# Minibinder variants against an Actinomycetota Fur regulator

The site on this Fur family ferric uptake regulator from Actinomycetota poses a problem of mixed chemistry. Nonpolar side chains on its helices lie beside arginines and loops with exposed backbone, so a binder has to cover greasy surface without stranding polar groups away from water.

Target sequence: MDVWRTVELSARLRTAGLRATGPRLAVLDALGRLGGHRRADEVHDHLANNGYDLARTSVYNVLRDLTAAGLALLADVGPGVTLYEAGSALHHHFVCRSCGSVQDVACAVGAHPCLHPDAATHPGIGTLDETQIIFRGLCSRCSPPP

Starting minibinder, 67 residues: QRHVEFFKDDTELGFALAYLPNKSGRIVPSLIVIFTNDYGVRSEVFEVSEREFSEARRLLLDAGPIQ

In silico complex, binder last:
């Protein structure tokens, strides 16, 4: 990895409270270079193709750590299908139920559109760690003509 | 040439900035990459431009250097 890129990514990791280790630098770099919404296997294959062959479990663990630190965004777009993307921009996702395509939906209000449940309204909830909004339907390619 | 090779383990990368002699003995702005693990510390030194030195200093002051 270029030394300048290494400095920049290390600064981002440390600002987010993470130690700058090789696996974390490599995965964070891969997300940024790949762009879009990526499965962990796609991140792993990118790294392997660029001579950095991490164990798959290491890639999954780093992606989890980056997501928890706000350096990656996670979308659970279907059963057993989790996608990751670089960054922390607040947005939502649309998933086509036919072809499985995923699109970003800008957050018009800059906050969650619904009240957060808490222990006063839902006694079974201890802590709320995240909220995801998923729109499901047919994309323009899969939609019947009007 | 100005590439950093990573280990697949928990070796931590850190950075320092200094003016150091290069191969010709001239004092030049330098970026020091520091690798730290349970077994010790090692470093690699890169000659950088004054602009790169200033930008790295800005980034490292915001994030804090490895001690």
């Amino acid at each position: 990895m270029d030394v300048w890129r290494t400095v920049e990514l290390s600064a981002r990791l440390r600002t987010a409270g993470l130690r700058a280790t090789g696996p974390r630098l490599a995965v964070l770099d891969a997300l940024g270079r790949l762009g879009g919404h990526r499965r962990a296997d796609e991140v792993h294959d990118h790294l392997a193709n660029n001579g950095y062959d991490l164990a798959r479990t290491s890639v999954y663990n780093v992606l989890r750590d980056l997501t928890a630190a706000g350096l990656a965004l996670l979308a659970d777009v279907g059963p057993g299908v989790t996608l990751y993307e670089a960054g922390s921009a607040l947005h939502h996702h649309f998933v086509c139920r036919s072809c499985g395509s995923v699109q970003d939906v800008a957050c018009a209000v800059g906050a969650h559109p619904c009240l957060h449940p808490d222990a006063a309204t839902h006694p079974g909830i201890g802590t709320l760690d995240e909220t995801q909004i998923i729109f499901r339907g047919l994309c323009s390619r899969c939609s019947p003509p009007p | 040439q100005r590439h950093v090779e990573f280990f697949k383990d928990d070796t931590e990368l850190g950075f320092a900035l200094a003016y150091l002699p290069n191969k010709s003995g001239r004092i030049v702005p330098s970026l020091i990459v520091i690798f730290t693990n349970d077994y010790g510390v090692r470093s690699e030194v890169f000659e950088v431009s004054e602009r790169e030195f200033s930008e790295a200093r800005r980034l490292l002051l915001d994030a804090g250097p490895i001690q």

All structures and binding effects described here are computed predictions, with no experimental measurement behind them. Each round makes one mutation in the parent sequence, meaning the best design up to that point.

## 1. p.Ala63Asp

The mutation p.Ala63Asp is predicted to be harmless, with no real gain, and is not kept. Ala63, in the binder's helix, rests against target Ala11, whereas aspartate finds no lasting partner. Elsewhere, binder Lys8 leaves target Leu54 and forms a salt bridge with target Asp53, which may offset the loss.

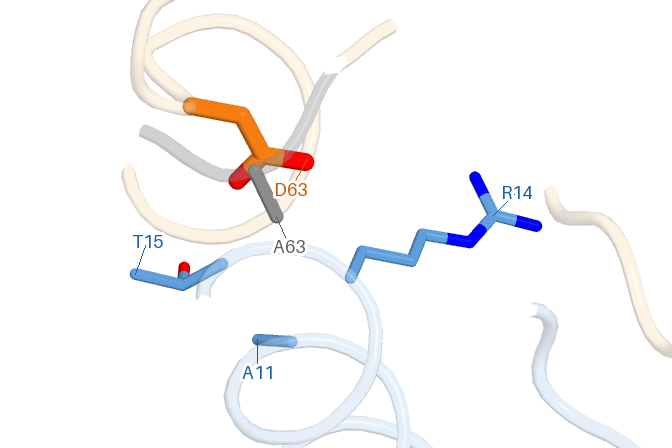
The site of p.Ala63Asp, with the old side chain in gray, the new one in orange, and target Ala11, Arg14 and Thr15 in blue. These views use one predicted model apiece and draw its polar contacts as dashes; the discussion ignores those that don't recur across predictions.

## 2. p.Glu12Phe

In the binder's first strand, p.Glu12Phe is predicted to be very harmful. Glu12 lies against target Arg19 and forms a salt bridge with it. The variant cannot be placed reliably on the target, so its contacts are unknown, but losing the charge pair is a plausible cause.

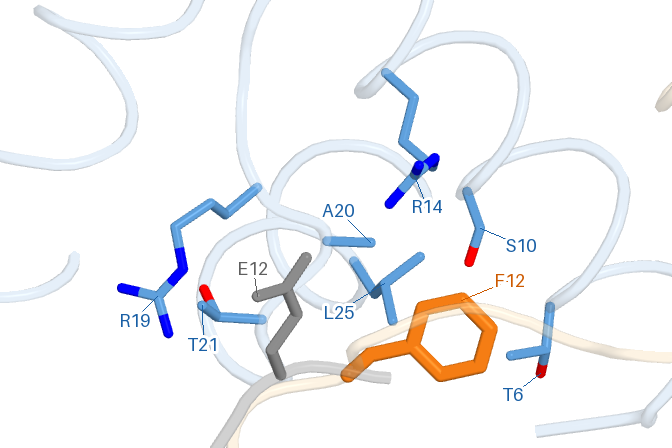
The p.Glu12Phe variant laid onto the earlier design's pose, near target Arg14, Arg19, Ala20 and Thr21.

## 3. p.Phe15Asn

The prediction for p.Phe15Asn is strongly harmful. On the same strand, the ring of Phe15 covers target Thr6, Val7 and Ser10; with asparagine, no trustworthy binding arrangement emerges. A small polar amide probably cannot replace a broad nonpolar face against this helix.

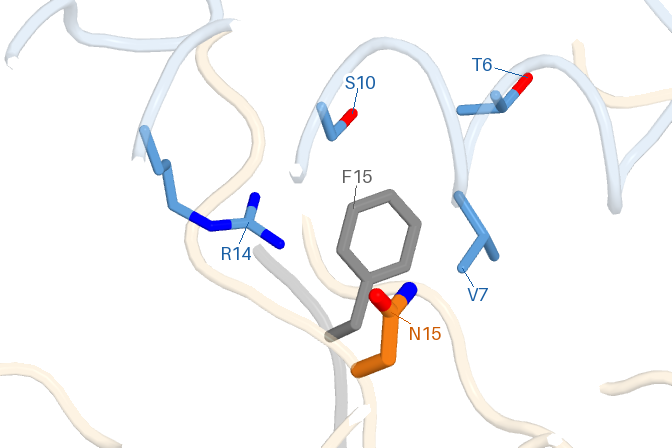
A close view of p.Phe15Asn with target Thr6, Val7, Ser10 and Arg14.

## 4. p.Phe7Pro

The loop mutation p.Phe7Pro is predicted to be very helpful and enters the parent sequence. Either residue makes a backbone hydrogen bond to target Tyr52, and binder Lys8 loses contact with target Leu54, so the contacts do not explain the gain. Proline restricts backbone rotation and may hold the loop in a shape suited to binding.

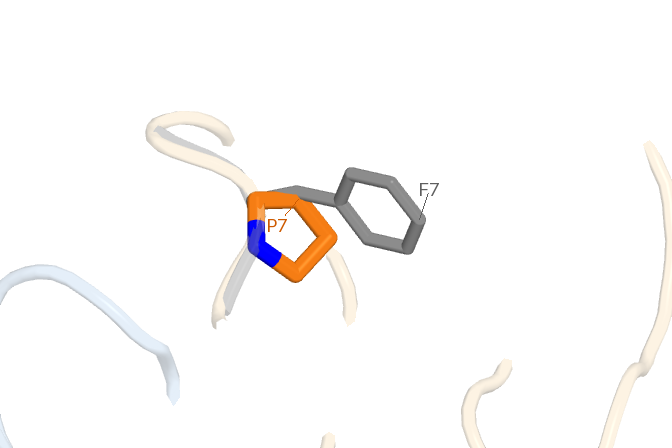
The site of p.Phe7Pro, with no target residue close enough to be drawn.

## 5. p.Glu52Tyr

In the binder's helix, p.Glu52Tyr is predicted to be severely harmful. Glu52 only grazes target Trp4, while tyrosine settles against it. That closer contact does not account for the result; the ring's bulk or the missing negative charge may cost more than the packing returns.

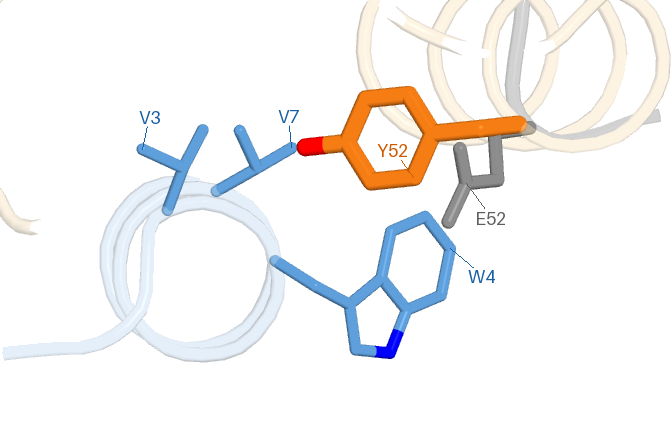
Binder p.Glu52Tyr beside target Val3, Trp4 and Val7.

## 6. p.Asp10Glu

A harmful effect is predicted for p.Asp10Glu. Both acids sit in a binder loop, at the fringe of target Thr21. Farther off, target Trp4 gains binder Glu52 as a neighbor and loses binder Leu59. Since the charge is unchanged, the loop may depend on aspartate's particular geometry.

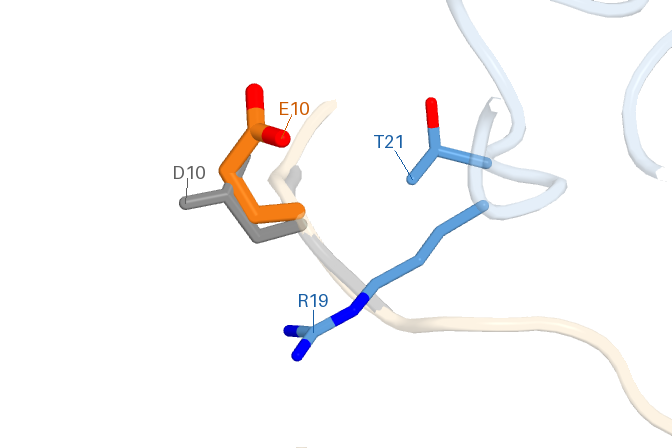
Target Arg19 and Thr21 next to binder p.Asp10Glu.

## 7. p.Glu55Ala

Shortening a helix side chain with p.Glu55Ala is predicted to be harmless but no improvement, so the parent sequence stands. Alanine touches target Trp4 as glutamate does, suggesting that this contact has little need of the carboxylate.

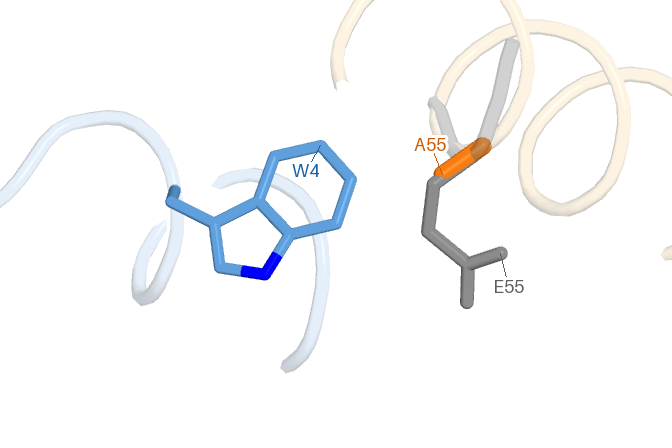
Binder p.Glu55Ala alongside target Trp4.

## 8. p.Leu13Gln

The first-strand mutation p.Leu13Gln is predicted to be highly harmful. Glutamine retains leucine's backbone pairing with target Ala20 and its contact with target Leu25, and adds a backbone hydrogen bond to target Arg14. Binder Phe6, Lys8 and Leu31 also gain contacts. The likely penalty is burying a polar amide beside target Leu25, where a hydrocarbon sheds water more easily.

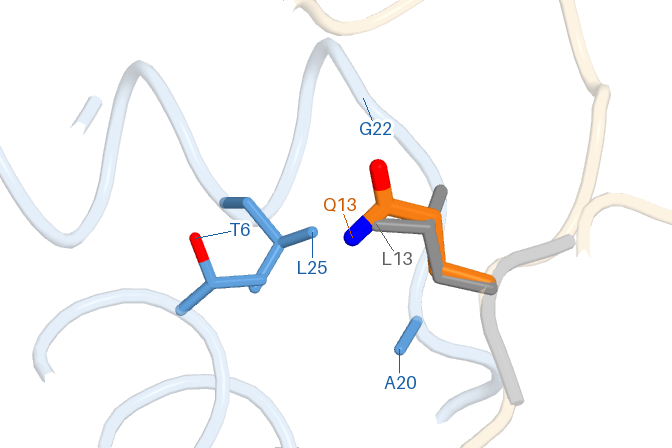
The site of p.Leu13Gln among target Thr6, Ala20, Gly22 and Leu25.

## 9. p.Arg2Leu

Near the binder's amino terminus, p.Arg2Leu is predicted to be harmful. Leucine preserves both the backbone hydrogen bond and the packing with target Val3, and binder Glu52 gains contact with target Trp4. With the local contacts intact, the loss may come from removing a positive charge near target Asp2.

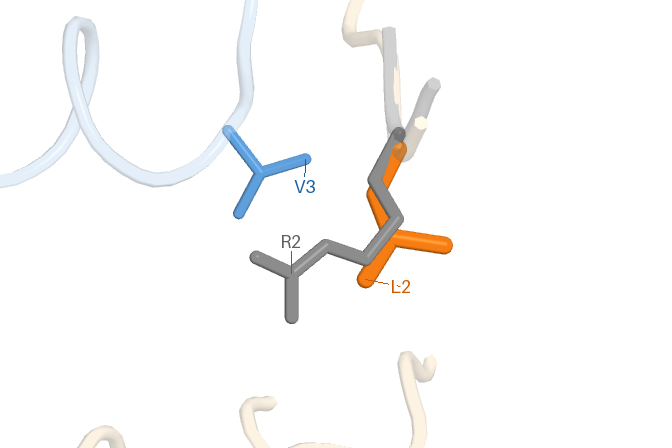
Binder p.Arg2Leu next to target Val3.

## 10. p.Ala56Gln

For p.Ala56Gln, the predicted effect is very harmful. Ala56 faces target Trp4 from the binder's helix, and the glutamine variant has no dependable modelled position on the target. A polar amide may be poorly suited to this largely nonpolar patch.

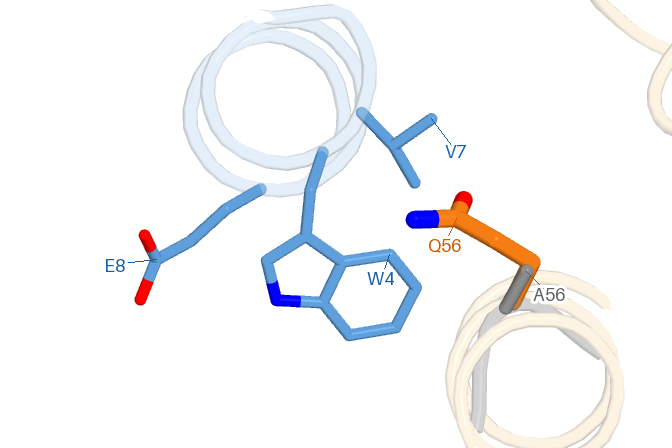
The p.Ala56Gln variant laid onto the earlier design's pose, with target Trp4, Val7 and Glu8.

## 11. p.Gln1Phe

At the binder's first residue, p.Gln1Phe is predicted to be harmful. Neither glutamine nor phenylalanine stays in touch with the target, so the contacts leave this result unexplained.

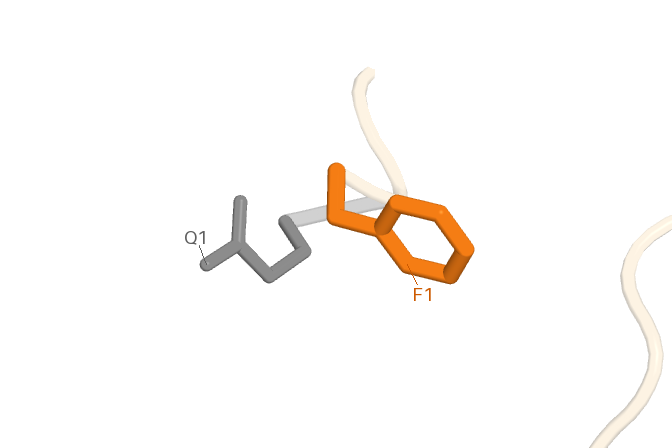
The site of p.Gln1Phe, too far from the target for any of its residues to appear.

## 12. p.Asp9Arg

The charge reversal p.Asp9Arg comes out as harmful in the prediction. From its loop, Asp9 brushes target Thr21 and Pro23; arginine skims only Pro23, while binder Lys8 regains target Leu54. These small shifts explain little, though a positive charge may be unwelcome near the target loop carrying Arg19.

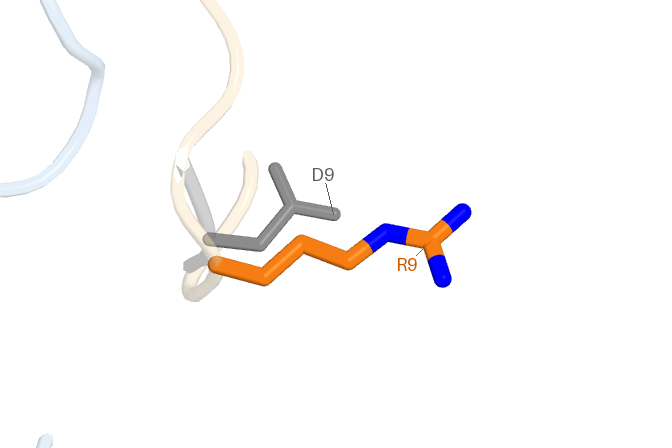
A close view of p.Asp9Arg, with no target residue near enough to show.

## 13. p.Asp10Thr

The mutation p.Asp10Thr is predicted to be strongly harmful. Aspartate's glancing contact with target Thr21 gives way to a hydrogen bond between the backbones of threonine and target Gly22. Binder Pro7 loses its bond to target Tyr52, binder Lys8 shifts from target Asp53 to Leu54, and target Trp4 exchanges binder Glu55 for Val48 and Glu52. Together with round 6, this suggests that aspartate supports a loop shape that seats the wider interface.

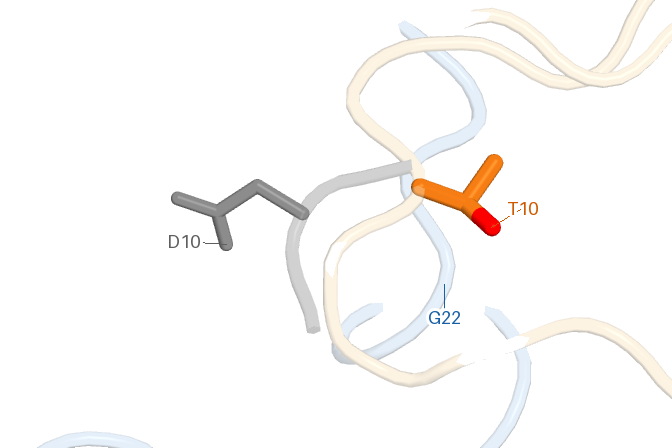
Binder p.Asp10Thr near target Gly22, with the old binder laid onto the new pose.

## 14. p.Arg2Asn

The predicted effect of p.Arg2Asn is harmful. Asparagine keeps the backbone bond and packing with target Val3, but binder Lys8 parts from target Asp53, and binder Glu52 replaces Leu59 against target Trp4. Both a nonpolar and a neutral polar replacement fall short here, pointing to arginine's charge or reach.

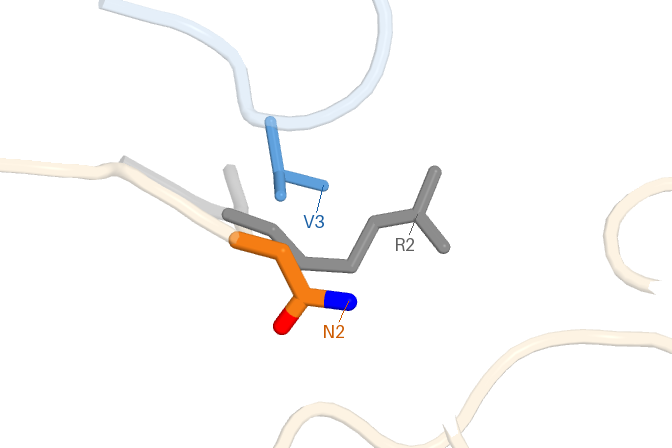
Target Val3 beside binder p.Arg2Asn.

## 15. p.Val4Ile

In the binder's opening loop, p.Val4Ile is predicted to be harmless, about level with the parent sequence, and is not carried forward. Isoleucine maintains the backbone bond to target Met1 and the contact with target Val3, and also reaches target Thr6. The extra carbon seems to fit without adding much.

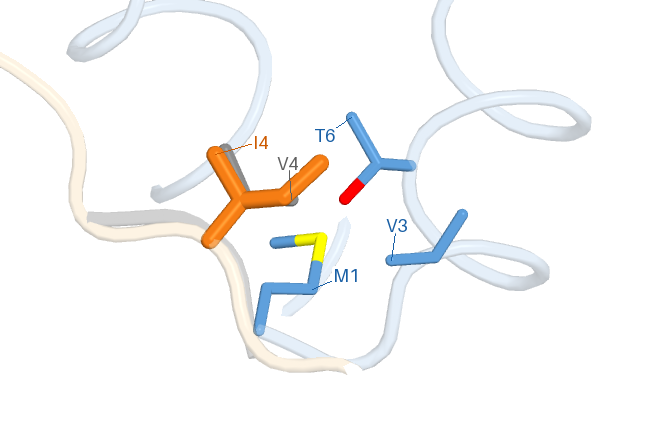
Binder p.Val4Ile with target Met1, Val3 and Thr6.

## 16. p.Ala56Met

The helix mutation p.Ala56Met is predicted to be helpful and joins p.Phe7Pro in the parent sequence. Alanine meets target Trp4, whereas methionine spans both Trp4 and Val7; binder Val4 also gains contact with target Thr6. Given the result for similarly sized glutamine, this patch appears to reward added length when the side chain is nonpolar.

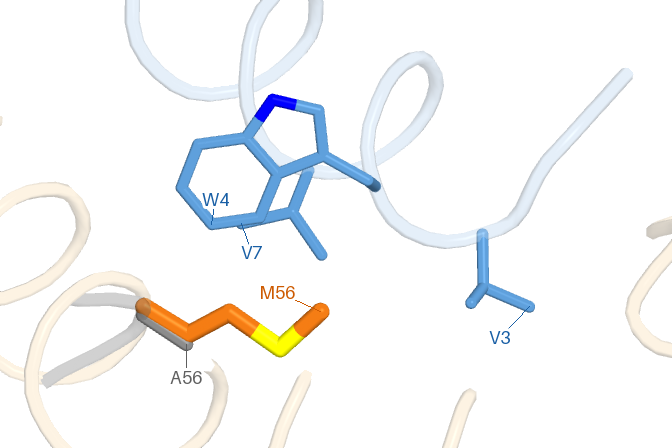
The site of p.Ala56Met, facing target Val3, Trp4 and Val7.

## 17. p.Pro65Phe

A helpful effect is predicted for p.Pro65Phe, which is kept. In the binder's closing loop, proline hardly reaches target Arg14, while phenylalanine lies against both Ser10 and Arg14 of the target. Arg14 also gains hydrogen bonds to the backbone of binder Ala63 and Gly64, giving up one that the parent sequence makes through Leu13. An aromatic ring suits arginine's long, flat-ended side chain, and removing proline may let the loop adjust around it.

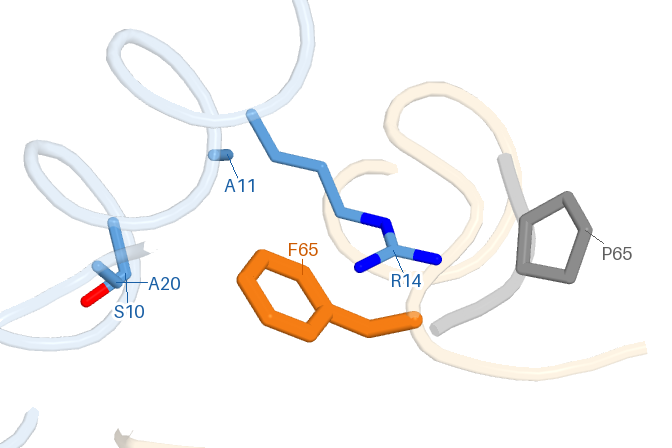
Binder p.Pro65Phe with target Ser10, Ala11, Arg14 and Ala20, the old binder laid onto the new pose.

## The resulting design

The best design overall carries p.Phe7Pro + p.Ala56Met + p.Pro65Phe. It is predicted to be far better than the start, and its interface is modelled with confidence.

Final sequence: QRHVEFPKDDTELGFALAYLPNKSGRIVPSLIVIFTNDYGVRSEVFEVSEREFSEMRRLLLDAGFIQ

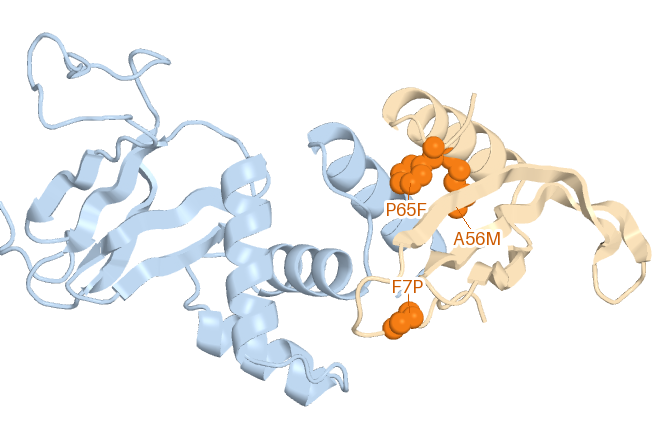
The whole final complex, with the target in pale blue, the binder in pale orange and the side chains that differ from the start as orange spheres.

## What this target wants from a binder

The predictions favor nonpolar cover along the target's first helix: binder Phe15 over target Thr6, Val7 and Ser10, binder Met56 against target Val3, Trp4 and Val7, and binder Phe65 beside target Ser10 and Arg14. In the binder's first strand, they favor an acid at position 12 to pair with target Arg19, and leucine at 13, whose backbone bonds to target Ala20.

In the binder's opening loop, the preferred residues are Arg2, which forms a salt bridge with target Asp2 in the final model, valine or isoleucine at 4, proline at 7, and aspartates at 9 and 10. Binder positions 55 and 63 each tolerate the one replacement tried.

The predictions disfavor polar amides at binder positions 13, 15 and 56, and the aromatic replacements tried at 1, 12 and 52. They also caution against judging a mutation by added contacts alone, since a new contact or hydrogen bond can accompany a much poorer design.